The starting design is an 85-residue minibinder that sits against a molybdopterin-dependent oxidoreductase from Halorussus, using its fourth and fifth helices and the loop between them. The structures described here, and every gain, loss or lack of change, are computed estimates rather than measurements.

Target sequence, possibly a single domain of the protein: MNVANAEPAADGDGERPPSVRVEGRETVVVSAARTRSDDLPRATRTCTVECASGVRGTDEWAGVPVDALAVAADFPGETTHLHVAAADFAADVPIRPALGGILAFEREGDREDGAVGLPRFVADGVPGERLVKRVERLSAVALDAGEEPEVG

Starting design: PSKLVEKLKSMPPLDALNYLYDAADNGDKEAVSAILNGPEGMSKKEFQEFLEELLKAVIKQPDLTTVFKVARKIYRVIRKLRRQQ

Folding the sequences together gives this model.
């Protein structure tokens, strides 16, 4: 029963909470905790994720709606895809289903995993391979008609 | 419920939003107050739920430039409602 380690904040003070850069014509930075300059809406959305195995899971996801991020970062009208990037993986998601999605900082109802895979982009109607975990960056992209949406 | 609230509920979501902002631009004091404080006869929660339903309809519109312009207006109102708490 260690009620308090001698310096409860010492190990955590040097760590930054995960943040995500959202890049349209403007750049916005958002994190799990609402900052004093961050007036983005927070919401919960129910989304079904389909894994590569075919297993489907429906959960409630809490975070910032993608349409709010697109507005805040001033996405251009020519946007065709949302580019969702982690450190070593990225996916281009068609903008329409992406706008109904959420950048989730929390998955409700399952707290044992903690922050595993968070922050995560989640949206209905998007293949599970494009529901990127540990997101670091969201960008507006305008792919030409012959271009292949990235995944990998 | 006020005439404004009844009018807004009687029309499709995009039309309701445009009506509200056009009325405010034309000096309708109830519309100005509704944008700043929420419509009379509707709680802040009810008005926020109405705006969220409008947003769902807006993001389905075909022209993304229009989508982002209208969504920006909706989120500006939602932000003001949150700040009053």
């Amino acid at each position: 029963m260690n009620v308090a380690n001698a310096e409860p904040a010492a190990d955590g003070d040097g760590e930054r909470p995960p943040s995500v850069r959202v890049e349209g014509r403007e750049t916005v930075v958002v994190s799990a905790a609402r900052t004093r300059s961050d007036d983005l809406p927070r919401a919960t959305r129910t989304c079904t994720v389909e894994c590569a195995s075919g297993v489907r899971g429906t959960d409630e996801w809490a975070g910032v709606p993608v349409d709010a991020l697109a507005v805040a970062a001033d996405f251009p009208g020519e946007t065709t895809h949302l580019h969702v990037a982690a450190a070593d993986f990225a996916a281009d998601v068609p903008i329409r289903p992406a706008l109904g999605g959420i950048l989730a900082f929390e998955r409700e109802g399952d707290r044992e995993d903690g922050a595993v895979g968070l922050p995560r982009f989640v949206a209905d109607g998007v293949p599970g391979e494009r529901l990127v975990k540990r997101v670091e960056r969201l960008s507006a992209v305008a792919l030409d008609a012959g271009e292949e949406p990235e995944v990998g | 419920p006020s005439k404004l609230v009844e009018k807004l509920k009687s029309m499709p979501p995009l039309d309701a939003l445009n009506y509200l902002y056009d009325a405010a631009d034309n000096g309708d004091k109830e519309a100005v107050s509704a944008i700043l404080n929420g419509p009379e006869g509707m709680s802040k929660k009810e008005f926020q739920e109405f705006l969220e339903e409008l947003l769902k309809a807006v993001i389905k519109q075909p022209d993304l430039t229009t989508v982002f312009k209208v969504a920006r207006k909706i989120y500006r109102v939602i932000r003001k409602l949150r700040r009053q708490q």

At one end of the interface, binder Ile59, Gln61 and Pro62 form backbone hydrogen bonds with target Arg96. Along helix 5, binder Leu64 lies against target Gly77, Ile95 and Arg96, and binder Phe68 against target Ala70, Phe75, Pro76 and Leu99.

The surface then turns acidic. Binder Arg72 rests on target Val71 and pairs with target Asp74. Binder Tyr75 covers target Pro41, Asp67 and Ala68, hydrogen bonding to the aspartate, and binder Arg79 and Arg83 form salt bridges with target Asp39.

All edits are to the binder. Each candidate is made from, and compared with, the working design, meaning the best design so far.

## Candidate 1: position 64

Leu64→Thr gives much lower predicted affinity and is set aside. The leucine fits against target Gly77, Ile95 and Arg96, whereas the threonine variant cannot be placed reliably on the target. A shorter, more polar side chain probably cannot supply the same hydrophobic contact.

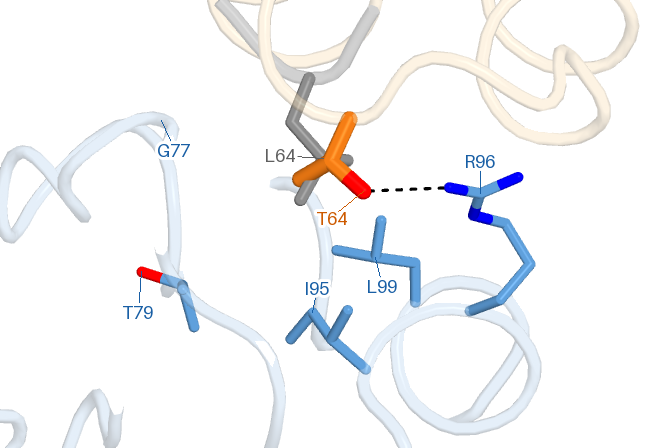
Leu64→Thr near target Gly77, Ile95 and Arg96, with the old side chain gray, the new one orange and target residues blue. In every panel, a dashed line is a polar contact in that particular model; some don't hold up in repeat predictions, and the text doesn't count them.

## Candidate 2: positions 55 and 68

With Leu55→Ala and Phe68→Tyr, the candidate underperforms by a wide margin in silico, and neither edit is kept. Position 55 loses a marginal contact with target Asp67. Tyr68 retains target Phe75 and Leu99 but not Ala70 or Pro76, and binder Leu64 leaves target Ile95. A hydroxyl may suit this nonpolar patch poorly, although the alanine could also contribute.

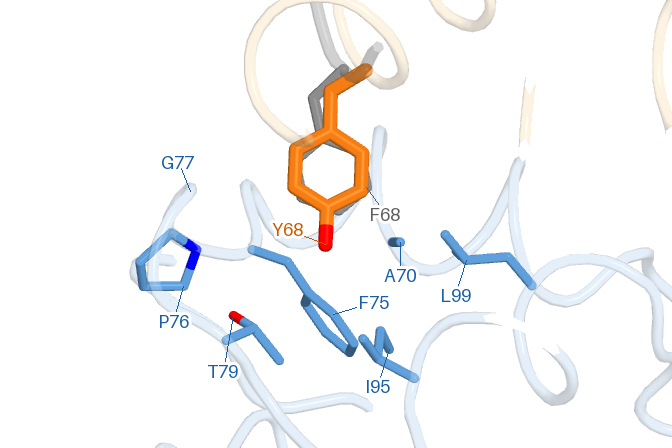
Phe68→Tyr among target Ala70, Phe75, Pro76 and Leu99.

## Candidate 3: position 79

Arg79→His leaves predicted affinity about level and is not adopted. Histidine still touches target Asp39 without the salt bridge, while binder Arg72 gains a hydrogen bond to the backbone of target Val71. Either the bridge contributes little or the new bond offsets its loss.

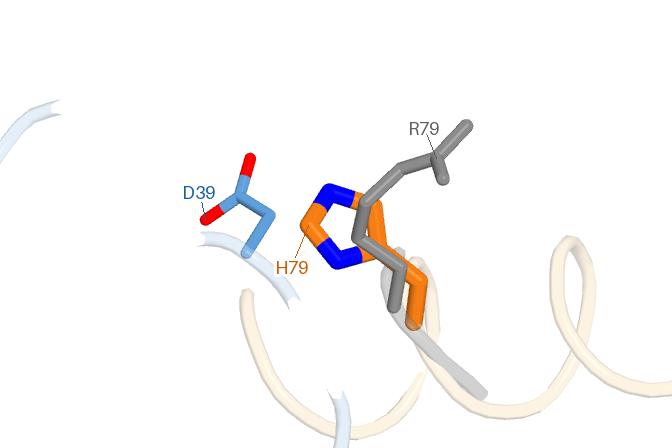
Arg79→His beside target Asp39.

## Candidate 4: position 71

Ala71→Ser is neutral in silico, so the working design stands. Both side chains only graze target Val71, which may explain why the added hydroxyl matters little.

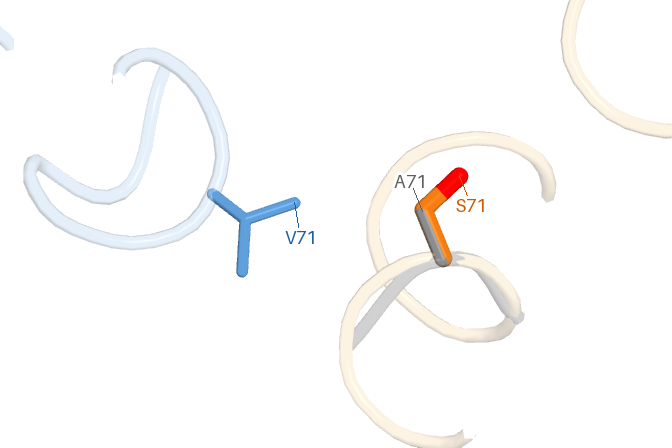
Ala71→Ser beside target Val71.

## Candidate 5: positions 62 and 79

Pro62→Gln with Arg79→Lys yields much higher predicted affinity, and both edits enter the working design. Gln62 preserves the backbone hydrogen bond to target Arg96, and Lys79 the salt bridge to target Asp39. Binder Ile59 now also packs against target Arg96, while binder Gln61 loses its hydrogen bond there.

These modest changes do not readily explain so large a gain. Replacing a rigid proline may let the loop settle differently, but the two edits' effects are not separated.

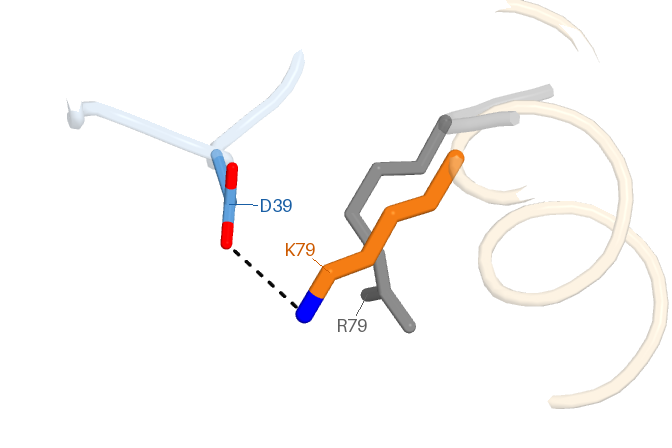
Arg79→Lys beside target Asp39.

## Candidate 6: positions 52 and 68

Combining Glu52→Tyr and Phe68→Pro makes predicted affinity far lower, and the pair is dropped. In the working design, Glu52 pairs with target Arg45 and Phe68 contacts target Ala70, Phe75 and Leu99; the variant has no dependable modelled placement. Proline removes the aromatic ring and, lacking a backbone amide hydrogen, probably disrupts helix 5. Losing the glutamate may also matter.

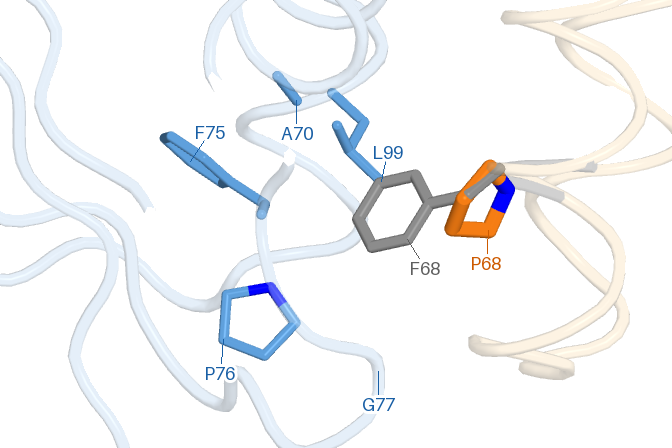
Phe68→Pro, overlaid on the earlier design's pose, near target Ala70, Phe75 and Leu99.

## Candidate 7: positions 67 and 68

Val67→Thr plus Phe68→His underperforms heavily in silico and is not retained. Position 67 skims target Leu99 as before. His68 trades target Leu99 for Val71, binder Leu64 loses target Ile95, and binder Arg72 loses its bridge to target Asp74. Binder Glu49 also approaches the similarly charged target Glu60. The smaller, polar ring is the likelier cause, though it is not tested alone.

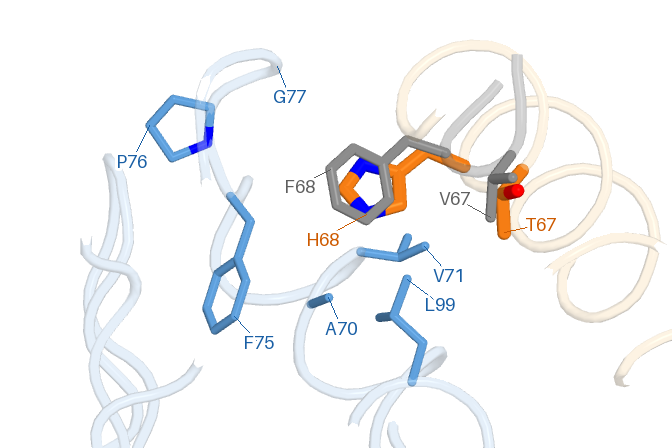
Phe68→His and Val67→Thr near target Ala70, Val71, Phe75 and Leu99.

## Candidate 8: positions 68 and 75

After Phe68→Tyr and Tyr75→Met, predicted affinity is lower, and the working design is unchanged. Tyr68 holds only target Leu99. Met75 picks up target Val71 and Ala72 but gives up the hydrogen bond to target Asp67.

Elsewhere, binder Ile59 shifts its packing from target Arg96 to Asp67, and the changes at binder Glu49, Leu64 and Arg72 seen in the previous candidate recur. Either edit could be responsible.

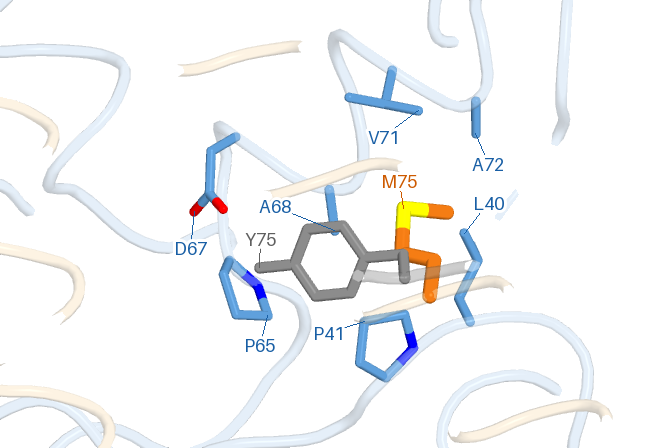
Tyr75→Met among target Pro41, Asp67, Ala68, Val71 and Ala72.

## Candidate 9: position 72

Arg72→Trp sharply underperforms the working design in silico, so arginine stays. Tryptophan keeps the contact with target Val71 but cannot form the salt bridge to target Asp74. The binder shifts, and its Tyr75 moves from target Asp67 and Ala68 onto Val71, losing its hydrogen bond. Both the missing charge and the ring's bulk are plausible causes.

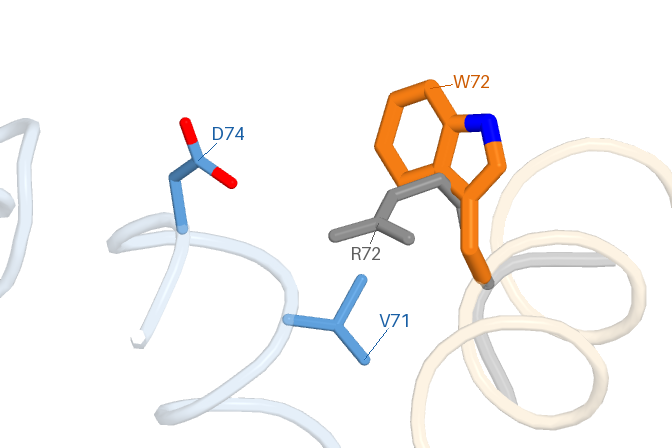
Arg72→Trp beside target Val71 and Asp74.

## Candidate 10: positions 59 and 79

Ile59→Leu together with Lys79→Arg lowers predicted affinity, and neither is carried forward. Leu59 retains the backbone hydrogen bond to target Arg96 and the contact with target Leu99, but no longer packs against that arginine. Arg79 engages target Asp39 as lysine does. This points tentatively to side-chain shape at position 59.

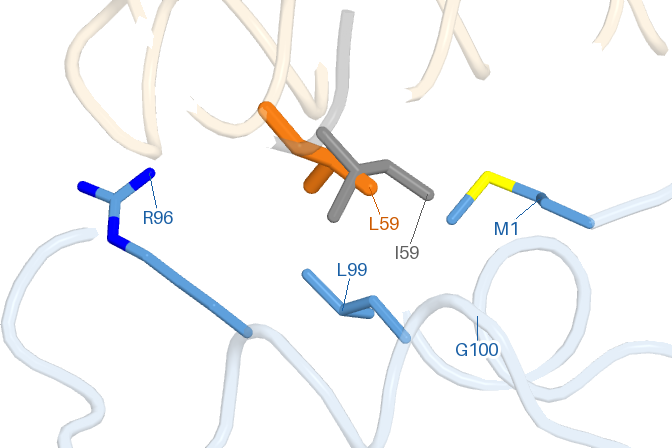
Ile59→Leu near target Arg96, Leu99 and Gly100.

## Candidate 11: position 52

Glu52→His outperforms the working design in silico and becomes part of it. The salt bridge to target Arg45 gives way to a hydrogen bond, with added packing against target Arg45 and Gly100. An imidazole offers both a polar group and a flat surface, a combination that appears to serve this site better than charge pairing alone.

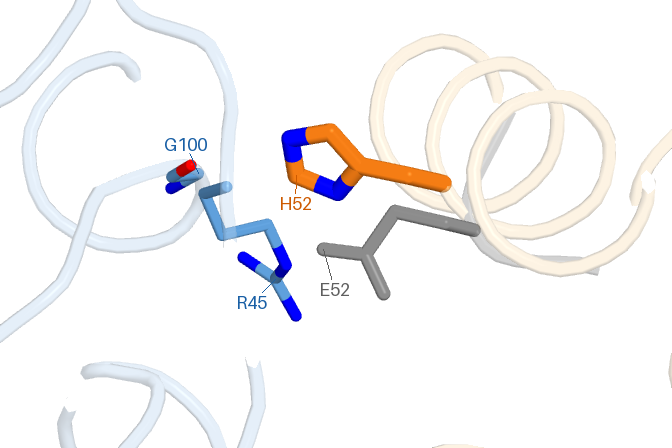
Glu52→His beside target Arg45 and Gly100.

## Candidate 12: positions 60 and 75

For Lys60→Gln with Tyr75→Glu, predicted affinity is lower, and both edits are discarded. Position 60 remains at the fringe of target Arg96. Glu75 keeps only target Pro41, losing Ala68 and both the packing and the hydrogen bond at Asp67. Exchanging the ring for a negative charge near an aspartate is the more probable cause.

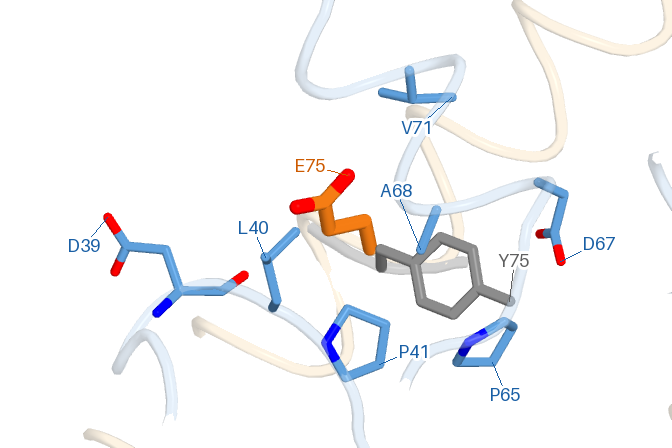
Tyr75→Glu near target Pro41, Asp67 and Ala68.

## Candidate 13: positions 62 and 79

Gln62→His and Lys79→Arg together roughly match the working design in silico and are not taken up. His62 maintains the backbone hydrogen bond to target Arg96, while Arg79 touches target Asp39 without a salt bridge. Because arginine returns at no evident cost, the gain in candidate 5 may owe more to removing proline than to introducing lysine.

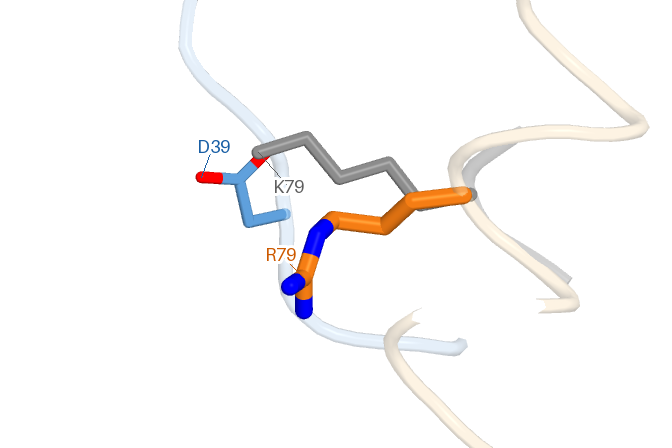
Lys79→Arg beside target Asp39.

## Candidate 14: positions 45 and 79

Lys45→Leu with Lys79→Ile makes little difference to predicted affinity, and both lysines stay. Their respective salt bridges to target Glu60 and Asp39 are reduced to glancing contacts. Binder Phe68 gains target Val71, binder Tyr75 gains target Pro65, and binder Arg82 nears the like-charged target Arg42. The bridges may be worth little, or the extra packing may compensate.

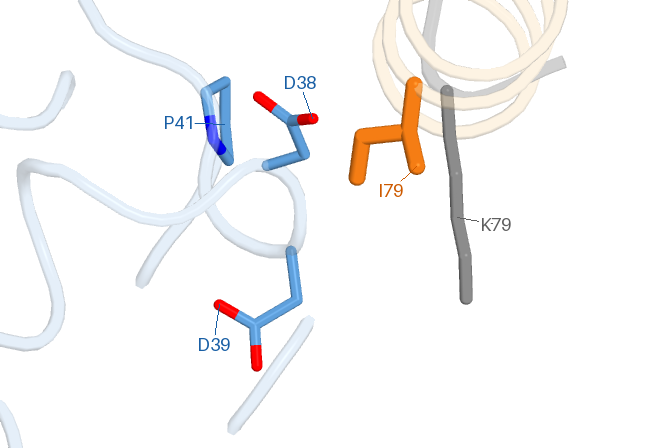
Lys79→Ile near target Asp38, Asp39 and Pro41.

## Candidate 15: position 60

With Lys60→Glu, predicted affinity is essentially unchanged, and the edit is left out. A negative charge might be expected to attract target Arg96, but glutamate, like lysine, scarcely reaches it.

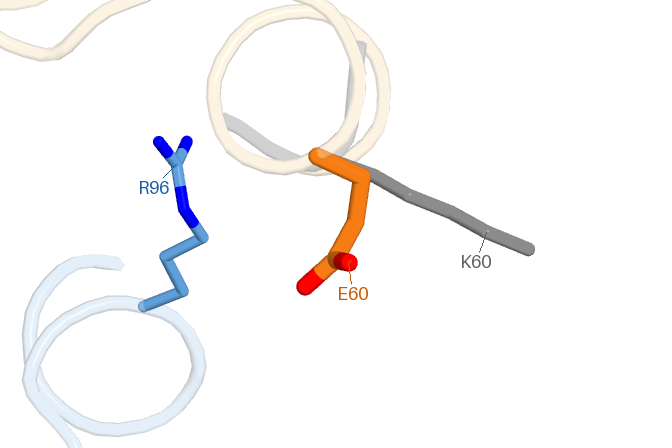
Lys60→Glu near target Arg96.

## Candidate 16: position 56

Lys56→Asn performs on a par with the working design in silico and does not replace it. A faint contact with target Asp124 is exchanged for one with target Gly100, suggesting a peripheral position.

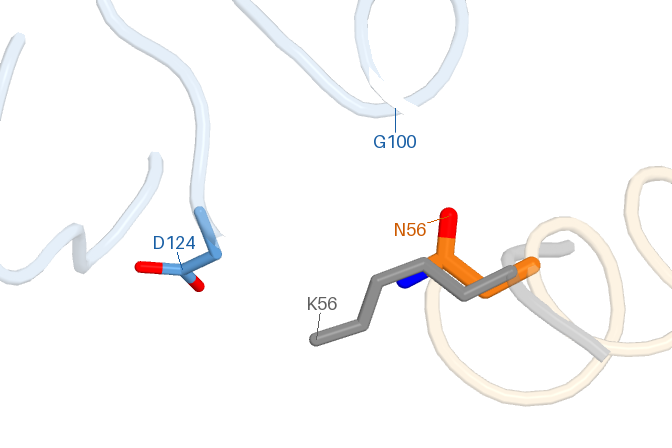
Lys56→Asn near target Gly100 and Asp124.

## Candidate 17: positions 48 and 77

Gln48→Glu and Val77→Tyr have no appreciable joint effect on predicted affinity and are not kept. Neither position makes a consistent contact with the target before or after the edits.

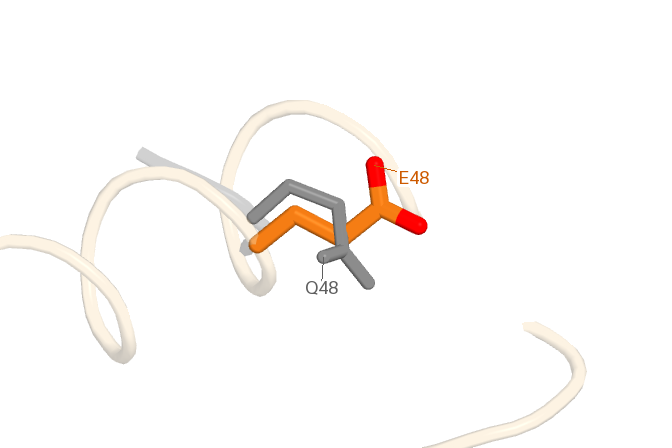
Gln48→Glu, with no target residue close enough to be drawn.

## The resulting design and the target's preferences

The best design overall is candidate 11, which carries Glu52→His, Pro62→Gln and Arg79→Lys. Its predicted affinity is much higher than that of the starting design, and its interface is modelled with confidence.

Final design: PSKLVEKLKSMPPLDALNYLYDAADNGDKEAVSAILNGPEGMSKKEFQEFLHELLKAVIKQQDLTTVFKVARKIYRVIKKLRRQQ

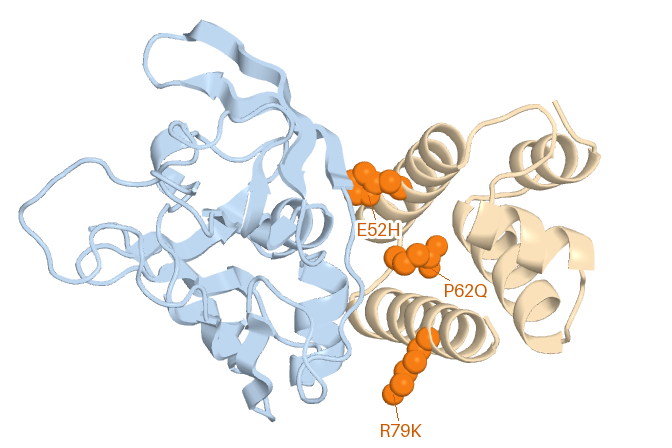
The final complex, with the target pale blue, the binder pale orange and side chains that differ from the start as orange spheres.

The predictions favor an interface carried by one face of binder helix 5. It calls for a hydrophobic leucine at 64 against target Gly77 and Ile95, and a nonpolar phenylalanine ring at 68 against target Ala70, Phe75 and Leu99. Arginine is preferred at 72 over target Val71, although its bridge to target Asp74 is absent from the final model. At 75, tyrosine both packs and hydrogen bonds to target Asp67.

On helix 4 and the loop, the predictions favor histidine at 52 against target Arg45, isoleucine at 59 against target Arg96 and Leu99, and probably a residue more flexible than proline at 62. The evidence for positions 59, 62, 68 and 75 comes only from paired edits and is therefore less certain.

The same results argue against a small polar residue at 64, polar rings or proline at 68, tryptophan at 72, and methionine or glutamate at 75. Binder positions 45, 48, 56, 60, 71, 77 and 79 appear more tolerant, so a salt bridge in a model does not by itself mark a residue as essential.